# Side-chain replacements in a minibinder against a mycobacterial DUF4232 protein

The target is a DUF4232 domain-containing protein from Mycobacterium, and the sequence used may be just one domain of it. The binding site spans a short helix, several strands and the neighbouring loops. All structures and binding effects described here are computed, not measured.

Target sequence: MSNFSRAATLAVAAIVVGCGHDNVSSPPSTATSPVGAELKAAQSSYPAGTPPKISMVLRNNGSGACALPSVADGSVEVVSVTRDGTAVVGRPGRESLFNGMAAVVARGLRSVAPGDSVSVPLDVGVSRDGSAVVRTSQQTAVDGGRITSWVLDQPGKYRITARLVAVTGVHRTDLPQQCPYSGNAASAEFQVTK

The starting binder is a helical protein of 84 residues: GDGLTAEERAELDREFPDERAFYEKHFPDLTPGQIARILAYFKKKLPALASDDWDRRAAARESFLAHVRREMGDEAFEYYVTHL

Folding the sequences together gives this model.
């Protein structure tokens, strides 16, 4: 885990008024991402075969209301899963003909006031073999996508990393504009016991 | 028929043009009536499919896929689900 802050170094703002047209690029002030993201597991430990309830909490850090998703499909992707620091291999499924993903994303959009949050549950479940799984849907085309699954079948300390995906081409006339895309990633850790 | 008025079918076509195009593209043997019934059922299930409760979403997905299977038949449905 990186221990250093990603906060930008404070920068001096300069108004170019002087002689010689100095275009001094002021260092930006430390800025909060327009969308804050945290990933939370409901419990610190799960027996094997129990799907972990995990949610991404998205906060509107902007100054005006904007729309955020409440459903993971098409909006929140699992990026990686590790067990005891070692990658768990994601297993790509067949290309998904998930017809209706844009409508599901649009239906799941919520207007979020500044400082408020929405919680997006990850897609977790039990495979046919009784193992807990975490799944993600990744759009690969306008009308298609892929489901990737990570099987949580071994005891150990798991770390799941997920991110908010830019939701393009989704329109709701009854909501404010979607919050600015920021590419936020967040992680959660939990134990799987025998 | 399909239990839908012409106005209801037109509204579904306006609401879900990309979804209709998907069924027409991948399942050319489906009739317009079969596609309309699939879209009507999708619309009915959409609040649950977009729920923040993953048990509710899973149940709605299963119900929707069962309806699609009834409309398109087992062979076409096998193709549909092997691409999910």
């Amino acid at each position: 885990m990186s221990n250093f802050s990603r906060a930008a170094t404070l920068a001096v703002a300069a108004i170019v008024v002087g002689c010689g047209h100095d275009n001094v690029s002021s260092p930006p002030s430390t800025a909060t991402s327009p969308v804050g993201a945290e990933l939370k597991a409901a419990q610190s430990s799960y027996p094997a075969g129990t799907p972990p309830k995990i949610s991404m909490v998205l906060r509107n850090n902007g100054s005006g209301a904007c729309a955020l998703p409440s459903v993971a499909d098409g909006s929140v992707e699992v990026v990686s899963v590790t067990r005891d620091g070692t990658a768990v291999v994601g297993r790509p499924g067949r290309e998904s003909l998930f017809n209706g993903m844009a409508a599901v994303v649009a239906r799941g959009l919520r207007s979020v006031a500044p400082g408020d949050s929405v919680s997006v549950p990850l897609d977790v479940g039990v495979s046919r073999d009784g193992s807990a799984v975490v799944r993600t849907s990744q759009q690969t085309a306008v009308d298609g996508g892929r489901i990737t699954s990570w099987v949580l079948d071994q005891p150990g300390k798991y770390r799941i990393t997920a991110r908010l995906v830019a939701v393009t081409g989704v329109h709701r006339t009854d909501l404010p504009q979607q919050c600015p895309y920021s590419g936020n990633a967040a992680s959660a850790e939990f134990q799987v016991t025998k | 028929g399909d239990g839908l008025t012409a106005e209801e079918r037109a509204e579904l076509d306006r609401e879900f043009p990309d979804e209709r195009a998907f069924y027409e593209k991948h399942f050319p043997d489906l009739t317009p009536g079969q596609i309309a019934r699939i879209l009507a059922y999708f619309k009915k299930k959409l609040p649950a499919l977009a729920s923040d409760d993953w048990d509710r979403r899973a149940a709605a997905r299963e119900s929707f896929l069962a309806h699609v299977r009834r409309e398109m038949g087992d062979e076409a449905f096998e193709y549909y689900v092997t691409h999910l």

Each trial makes one or more replacements in the parent, the best design so far, and is compared with it.

## Trial 1: F42S/W54A/Y80W

F42S/W54A/Y80W is predicted to bind far worse, so the parent stays. In the parent, Phe42 on binder helix 3 rests against target Gly100 and Ala103, Trp54 on helix 4 meets target Lys53 and Val124, and Tyr80 on helix 5 grazes target Leu97 and Asn99. The variant cannot be placed reliably. Removing two aromatic rings plausibly costs nonpolar contact, though no replacement is tested alone.

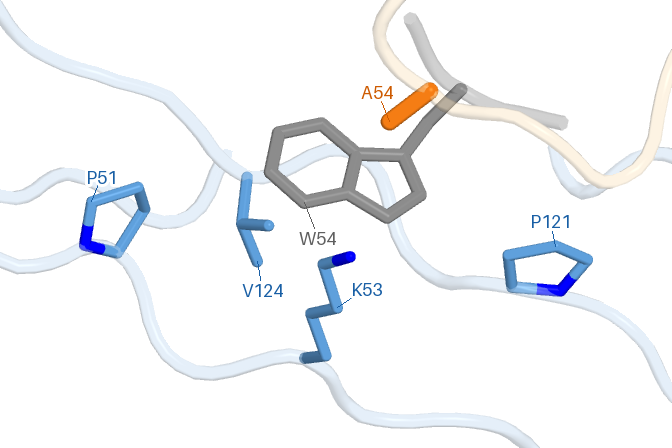
W54A near target Pro51, Lys53, Pro121 and Val124, overlaid on the parent's pose, with the old side chain gray, the new one orange and target residues blue. In every panel, a dashed line is a polar contact in that particular model; only those that persist from model to model count as bonds in the text.

## Trial 2: R57K

R57K ranks far higher and becomes the parent. Arg57, on binder helix 4, only brushes target Val71 and Pro121 to Asp123. Lys57 forms salt bridges with target Asp73 and Asp123, despite lying near the target's positive Arg135. The binder also shifts, bringing its Trp54 against target Val133 and its Arg61 near Arg135.

The charge is unchanged, so geometry is the likely explanation: lysine's compact ammonium group may fit between the aspartates better than arginine's broad guanidinium.

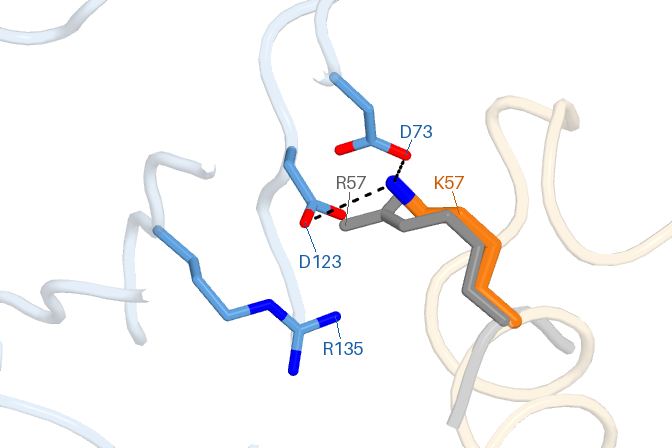
R57K with target Asp73, Asp123 and Arg135, the earlier binder overlaid on the variant's pose.

## Trial 3: D52L

D52L is predicted to be strongly deleterious and is dropped. Asp52 lies in the loop between binder helices 3 and 4, against target Pro121. With leucine, the model finds no dependable binding arrangement. Leucine might seem a good partner for proline, but this loop may need a small polar residue to keep its shape.

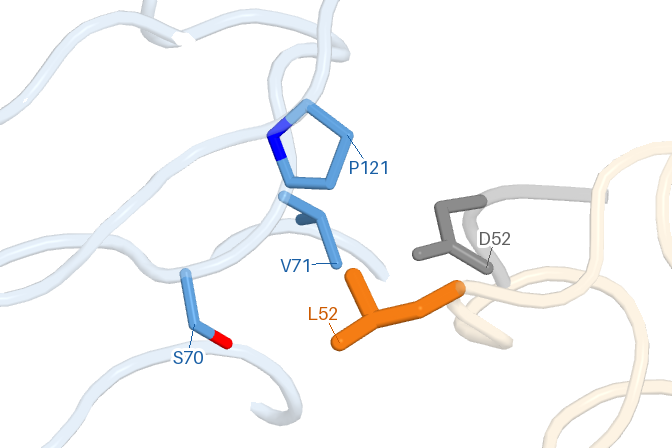
D52L beside target Ser70, Val71 and Pro121.

## Trial 4: W54Y

By the model, W54Y is far less likely to bind, and the parent is kept. Binder Trp54 now covers target Asp123, Val124, Gly125, Val133 and Arg135, and hydrogen-bonds to the backbone of target Val126. Tyr54 retains only Val124, and the binder moves. One possibility is that tyrosine's hydroxyl is hard to accommodate here and displaces the ring.

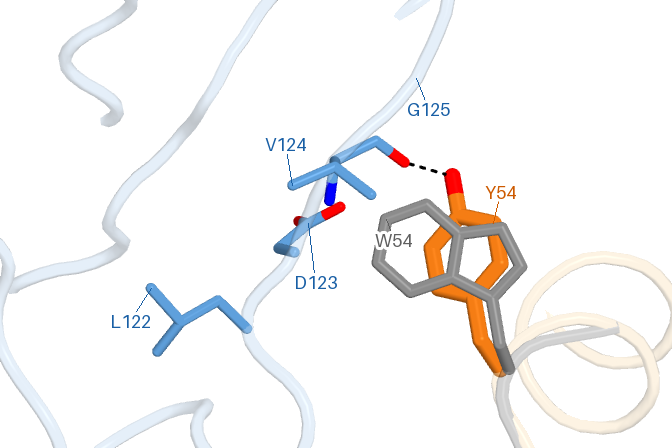
W54Y with target Leu122, Asp123, Val124 and Gly125, the parent overlaid on the variant's pose.

## Trial 5: S51R

S51R ranks far lower and is discarded. Binder Ser51, in the loop after helix 3, makes only slight contact with target Val71, and the arginine variant has no trustworthy placement. So small a contact does not explain so large an effect.

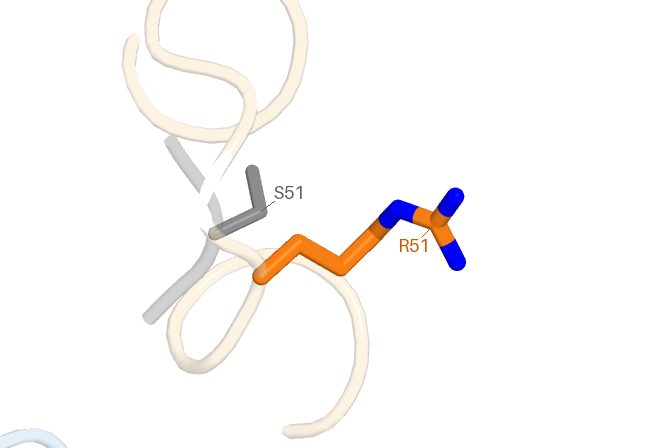
S51R, with no target residue close enough to be drawn.

## Trial 6: F16V/F42Q/L84Q

The parent stays, as F16V/F42Q/L84Q is predicted to bind far worse. In a binder loop, Val16 keeps the contact Phe16 made with target Ala103. Binder Phe42 lay against target Phe98, Gly100 and Ala103, whereas Gln42 only skims that area. At the binder's end, Gln84 loses leucine's faint contact with target Glu95 and Ser96.

The binder shifts and gains hydrogen bonds, from its Glu15 to target Thr173 and its Glu19 to the target Gly100 backbone. These apparently do not compensate, and the loss of Phe42's nonpolar surface is a plausible, unisolated cause.

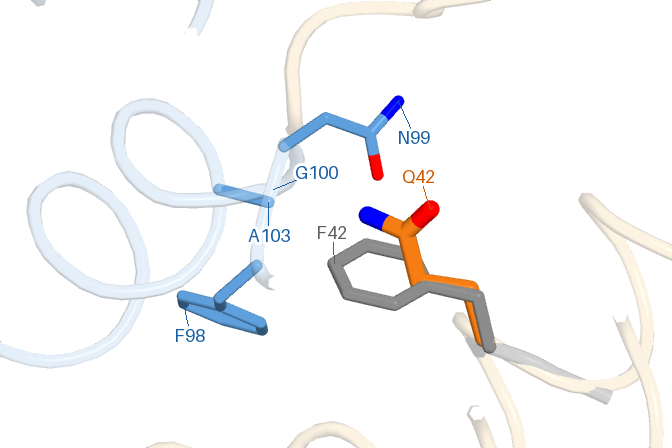
F42Q facing target Phe98, Asn99, Gly100 and Ala103.

## Trial 7: E19H/L46V/R61Y

E19H/L46V/R61Y ranks far below the parent and is set aside. Before the change, Glu19 on binder helix 2 touches target Gly100, Leu46 on helix 3 fits against target Ala103, Val104 and Arg107, and Arg61 on helix 4 pairs with target Asp73. The variant's position is uncertain. Valine has less reach than leucine and tyrosine cannot form a salt bridge, so either could contribute.

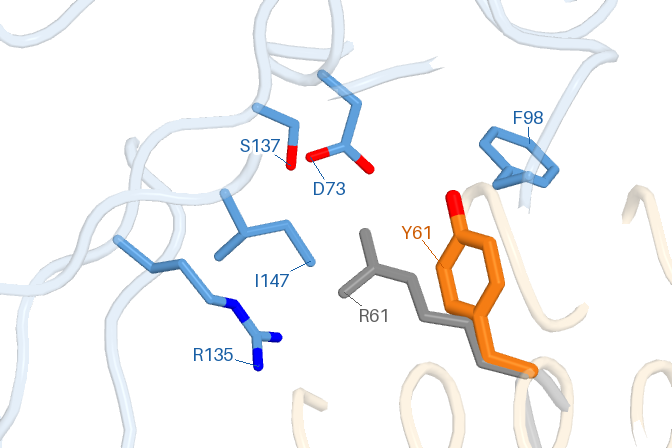
R61Y overlaid on the parent's pose, near target Asp73, Phe98, Arg135, Ser137 and Ile147.

## Trial 8: K57R/R61I/V81I

K57R/R61I/V81I is predicted to be strongly deleterious and is not kept. The binder adopts another pose, in which its Arg57 pairs with target Asp73 but not Asp123. Binder Ile61 loses arginine's salt bridge to Asp73, and Ile81 on helix 5 loses valine's marginal contact with target Arg94. The result agrees with trial 2's preference for lysine, though the replacements cannot be separated.

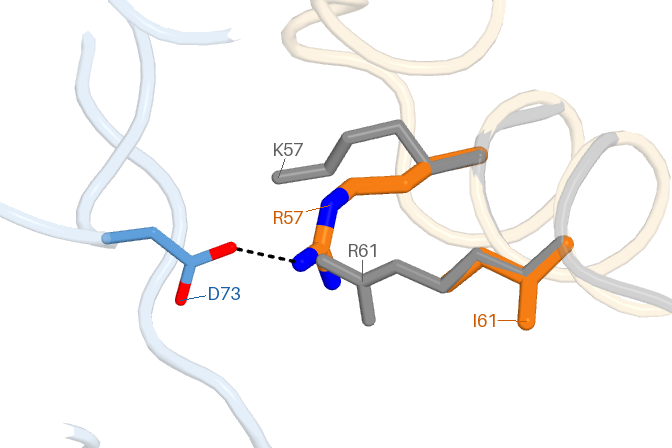
R61I and K57R with target Asp73, the parent overlaid on the variant's pose.

## Trial 9: F16A/D18P/E19K

F16A/D18P/E19K is far less likely to bind, by the model, leaving the parent in place. The parent's Phe16 and Glu19 touch target Ala103 and Gly100 respectively, while its Asp18 grazes target Gly169 and His171. No convincing complex emerges for the variant. Losing a ring, constraining the start of helix 2 with proline and reversing a charge could each matter.

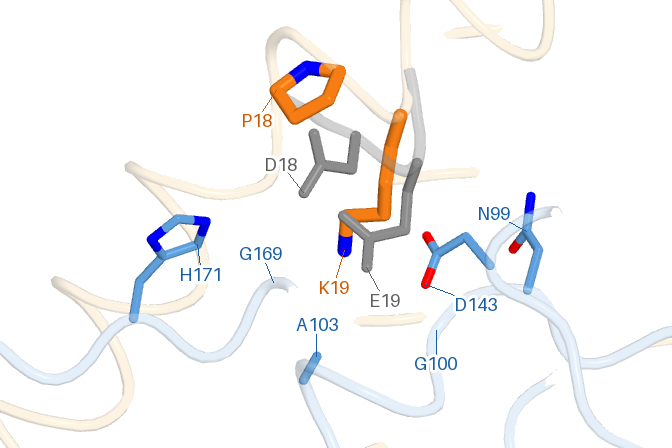
E19K and D18P overlaid on the parent's pose, near target Asn99, Gly100, Ala103, Asp143, Gly169 and His171.

## Trial 10: L46K/A50S/V81I

L46K/A50S/V81I ranks far lower and is dropped too. Leu46 and Ala50, on binder helix 3, meet the target helix at Val104 and Arg107, while binder Val81 is peripheral. The model cannot settle on a pose for the variant. Lysine would put positive charge near target Arg107, and serine would add polarity beside Val104, both plausibly unfavorable.

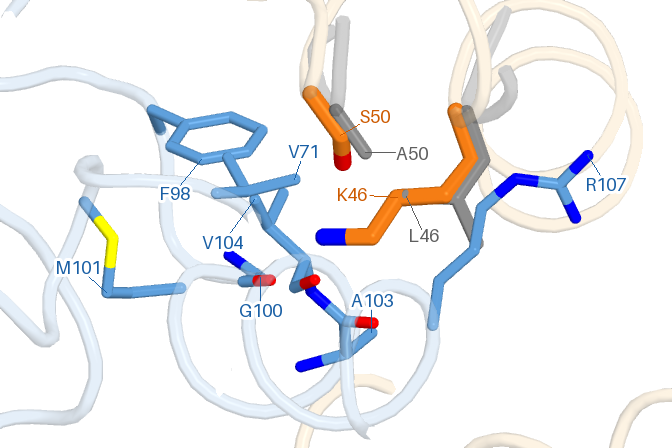
L46K and A50S overlaid on the parent's pose, with target residues including Ala103, Val104 and Arg107.

## Trial 11: F22K/Y23H/A50E

Binding is predicted to be far worse with F22K/Y23H/A50E, so the parent remains. Phe22 and Tyr23, on binder helix 2, both lie against target Asn99. The variant, which has no reliable pose, changes both rings and puts glutamate at binder position 50. Glutamate could in principle pair with target Arg107, but it may crowd the neighbouring Val104.

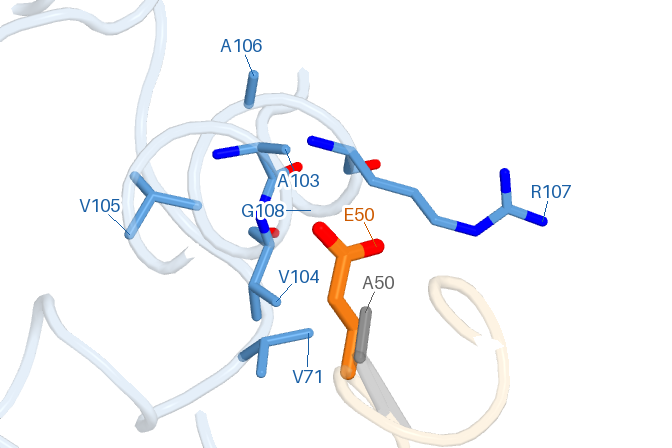
A50E overlaid on the parent's pose, near target Val71 and Ala103 to Gly108.

## Trial 12: Y23E/A50V/F64K

Y23E/A50V/F64K is predicted to be highly deleterious and is discarded. It removes the binder's Tyr23 ring from target Asn99, enlarges binder Ala50 beside target Val104, and puts a charge in place of Phe64, which brushes target Leu97 from helix 4. The variant's placement is again unresolved. Losing two aromatics might disturb the binder's own fold as well as the interface.

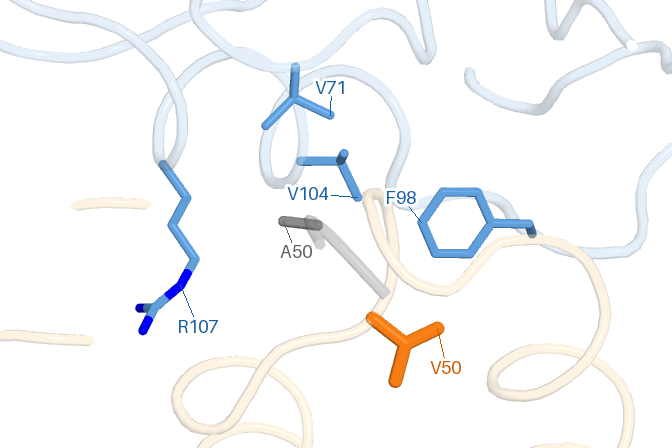
A50V overlaid on the parent's pose, near target Val71, Phe98, Val104 and Arg107.

## Trial 13: E19L/D52F/L84Q

E19L/D52F/L84Q ranks far lower, and the parent is unchanged. The replaced binder residues are Glu19 at target Gly100, Asp52 at target Pro121, and the lightly engaged Leu84. The variant yields no credible arrangement. Phe52 echoes the bulky hydrophobic replacement of trial 3, but its share of the effect is unknown.

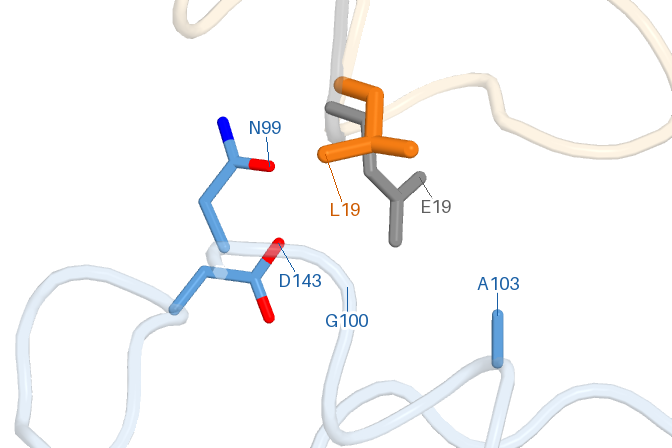
E19L overlaid on the parent's pose, near target Asn99, Gly100, Ala103 and Asp143.

## Trial 14: D52T/W54F/A58R

D52T/W54F/A58R is predicted to bind better and becomes the parent. Binder Thr52, small and polar, keeps the contact with target Pro121. Phe54 covers the same target patch as tryptophan but cannot hydrogen-bond to the Val126 backbone. Arg58 on binder helix 4 now makes such a bond, where alanine had no lasting contact, although it comes near the target's positive Arg128. Binder Leu65 also gains contact with target Glu95.

Phenylalanine and arginine seem to divide tryptophan's two jobs between them. This fits the idea that tyrosine's hydroxyl was the obstacle in trial 4, but the gain belongs to the combination.

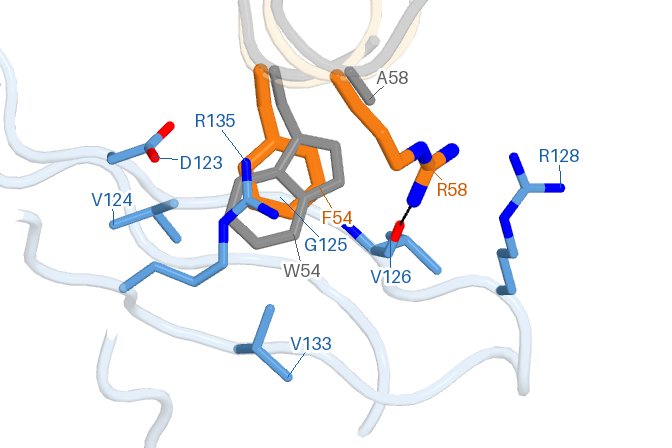
W54F and A58R with target Asp123 to Val126, Arg128, Val133 and Arg135.

## Trial 15: Y79R/V81I/H83T

Y79R/V81I/H83T ranks higher and is carried forward. All three replacements lie on binder helix 5. Ile81 rests against target Ser96, which valine only grazed. Thr83 lightly touches target Asp143 and Gly144, where histidine had no consistent contact, and position 79 stays unengaged. Elsewhere, binder Thr52, Arg61 and Tyr80 gain contact with target Val71, Phe98 and Asn99 respectively, while binder Leu65 leaves target Glu95.

The helix may sit more snugly against the target loop. V81I also appeared in two variants that ranked far lower, so it cannot be credited alone.

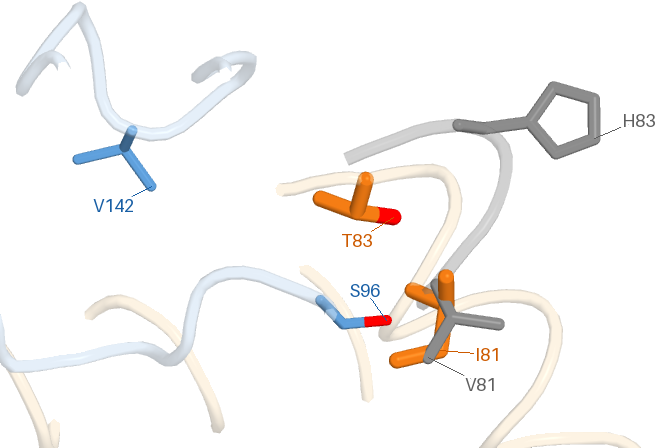
V81I and H83T with target Ser96 and Val142.

## The resulting design

The best design carries D52T/W54F/R57K/A58R/Y79R/V81I/H83T. It is predicted to bind far better than the start, with a confidently modelled interface.

Final sequence: GDGLTAEERAELDREFPDERAFYEKHFPDLTPGQIARILAYFKKKLPALASTDFDRKRAARESFLAHVRREMGDEAFERYITTL

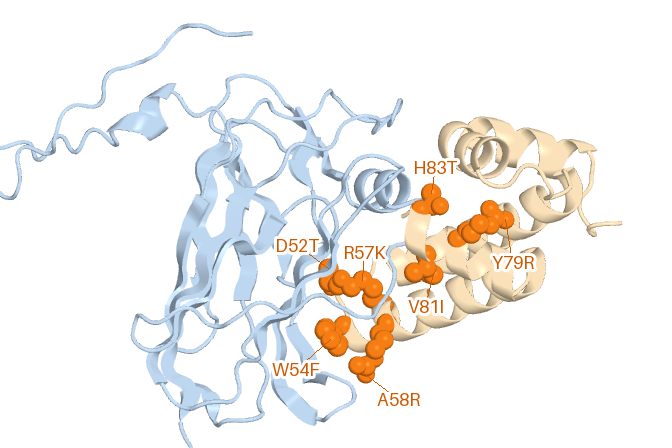
The whole final complex, with the target pale blue, the binder pale orange and side chains that differ from the start as orange spheres.

## What this target wants from a binder

The predictions favor lysine at binder position 57, bridging target Asp73 and Asp123; this is the only gain isolated to one replacement. Nearby, they favor a ring without a hydroxyl at binder position 54, over target Val124 and Val133, and a hydrogen-bond donor for the target Val126 backbone. In the final design that donor is binder Arg58, and binder Glu62 pairs with the adjacent target Arg128.

The other half of the modelled interface rests on nonpolar and aromatic side chains. Binder Phe42, Leu46 and Ala50 line the target helix around Ala103 and Val104. Binder Phe22, Tyr23, Phe64, Tyr80 and Leu84, along with Arg61, surround target Phe98 and Asn99. Evidence for keeping these comes from contacts and combined replacements, so it is less direct.

The predictions disfavor tyrosine at binder position 54, arginine at 51 or 57, and bulky hydrophobic residues at 52, where aspartate or threonine fits. More tentatively, they argue against polar or charged replacements at 42 and 46, and against anything larger than alanine at 50.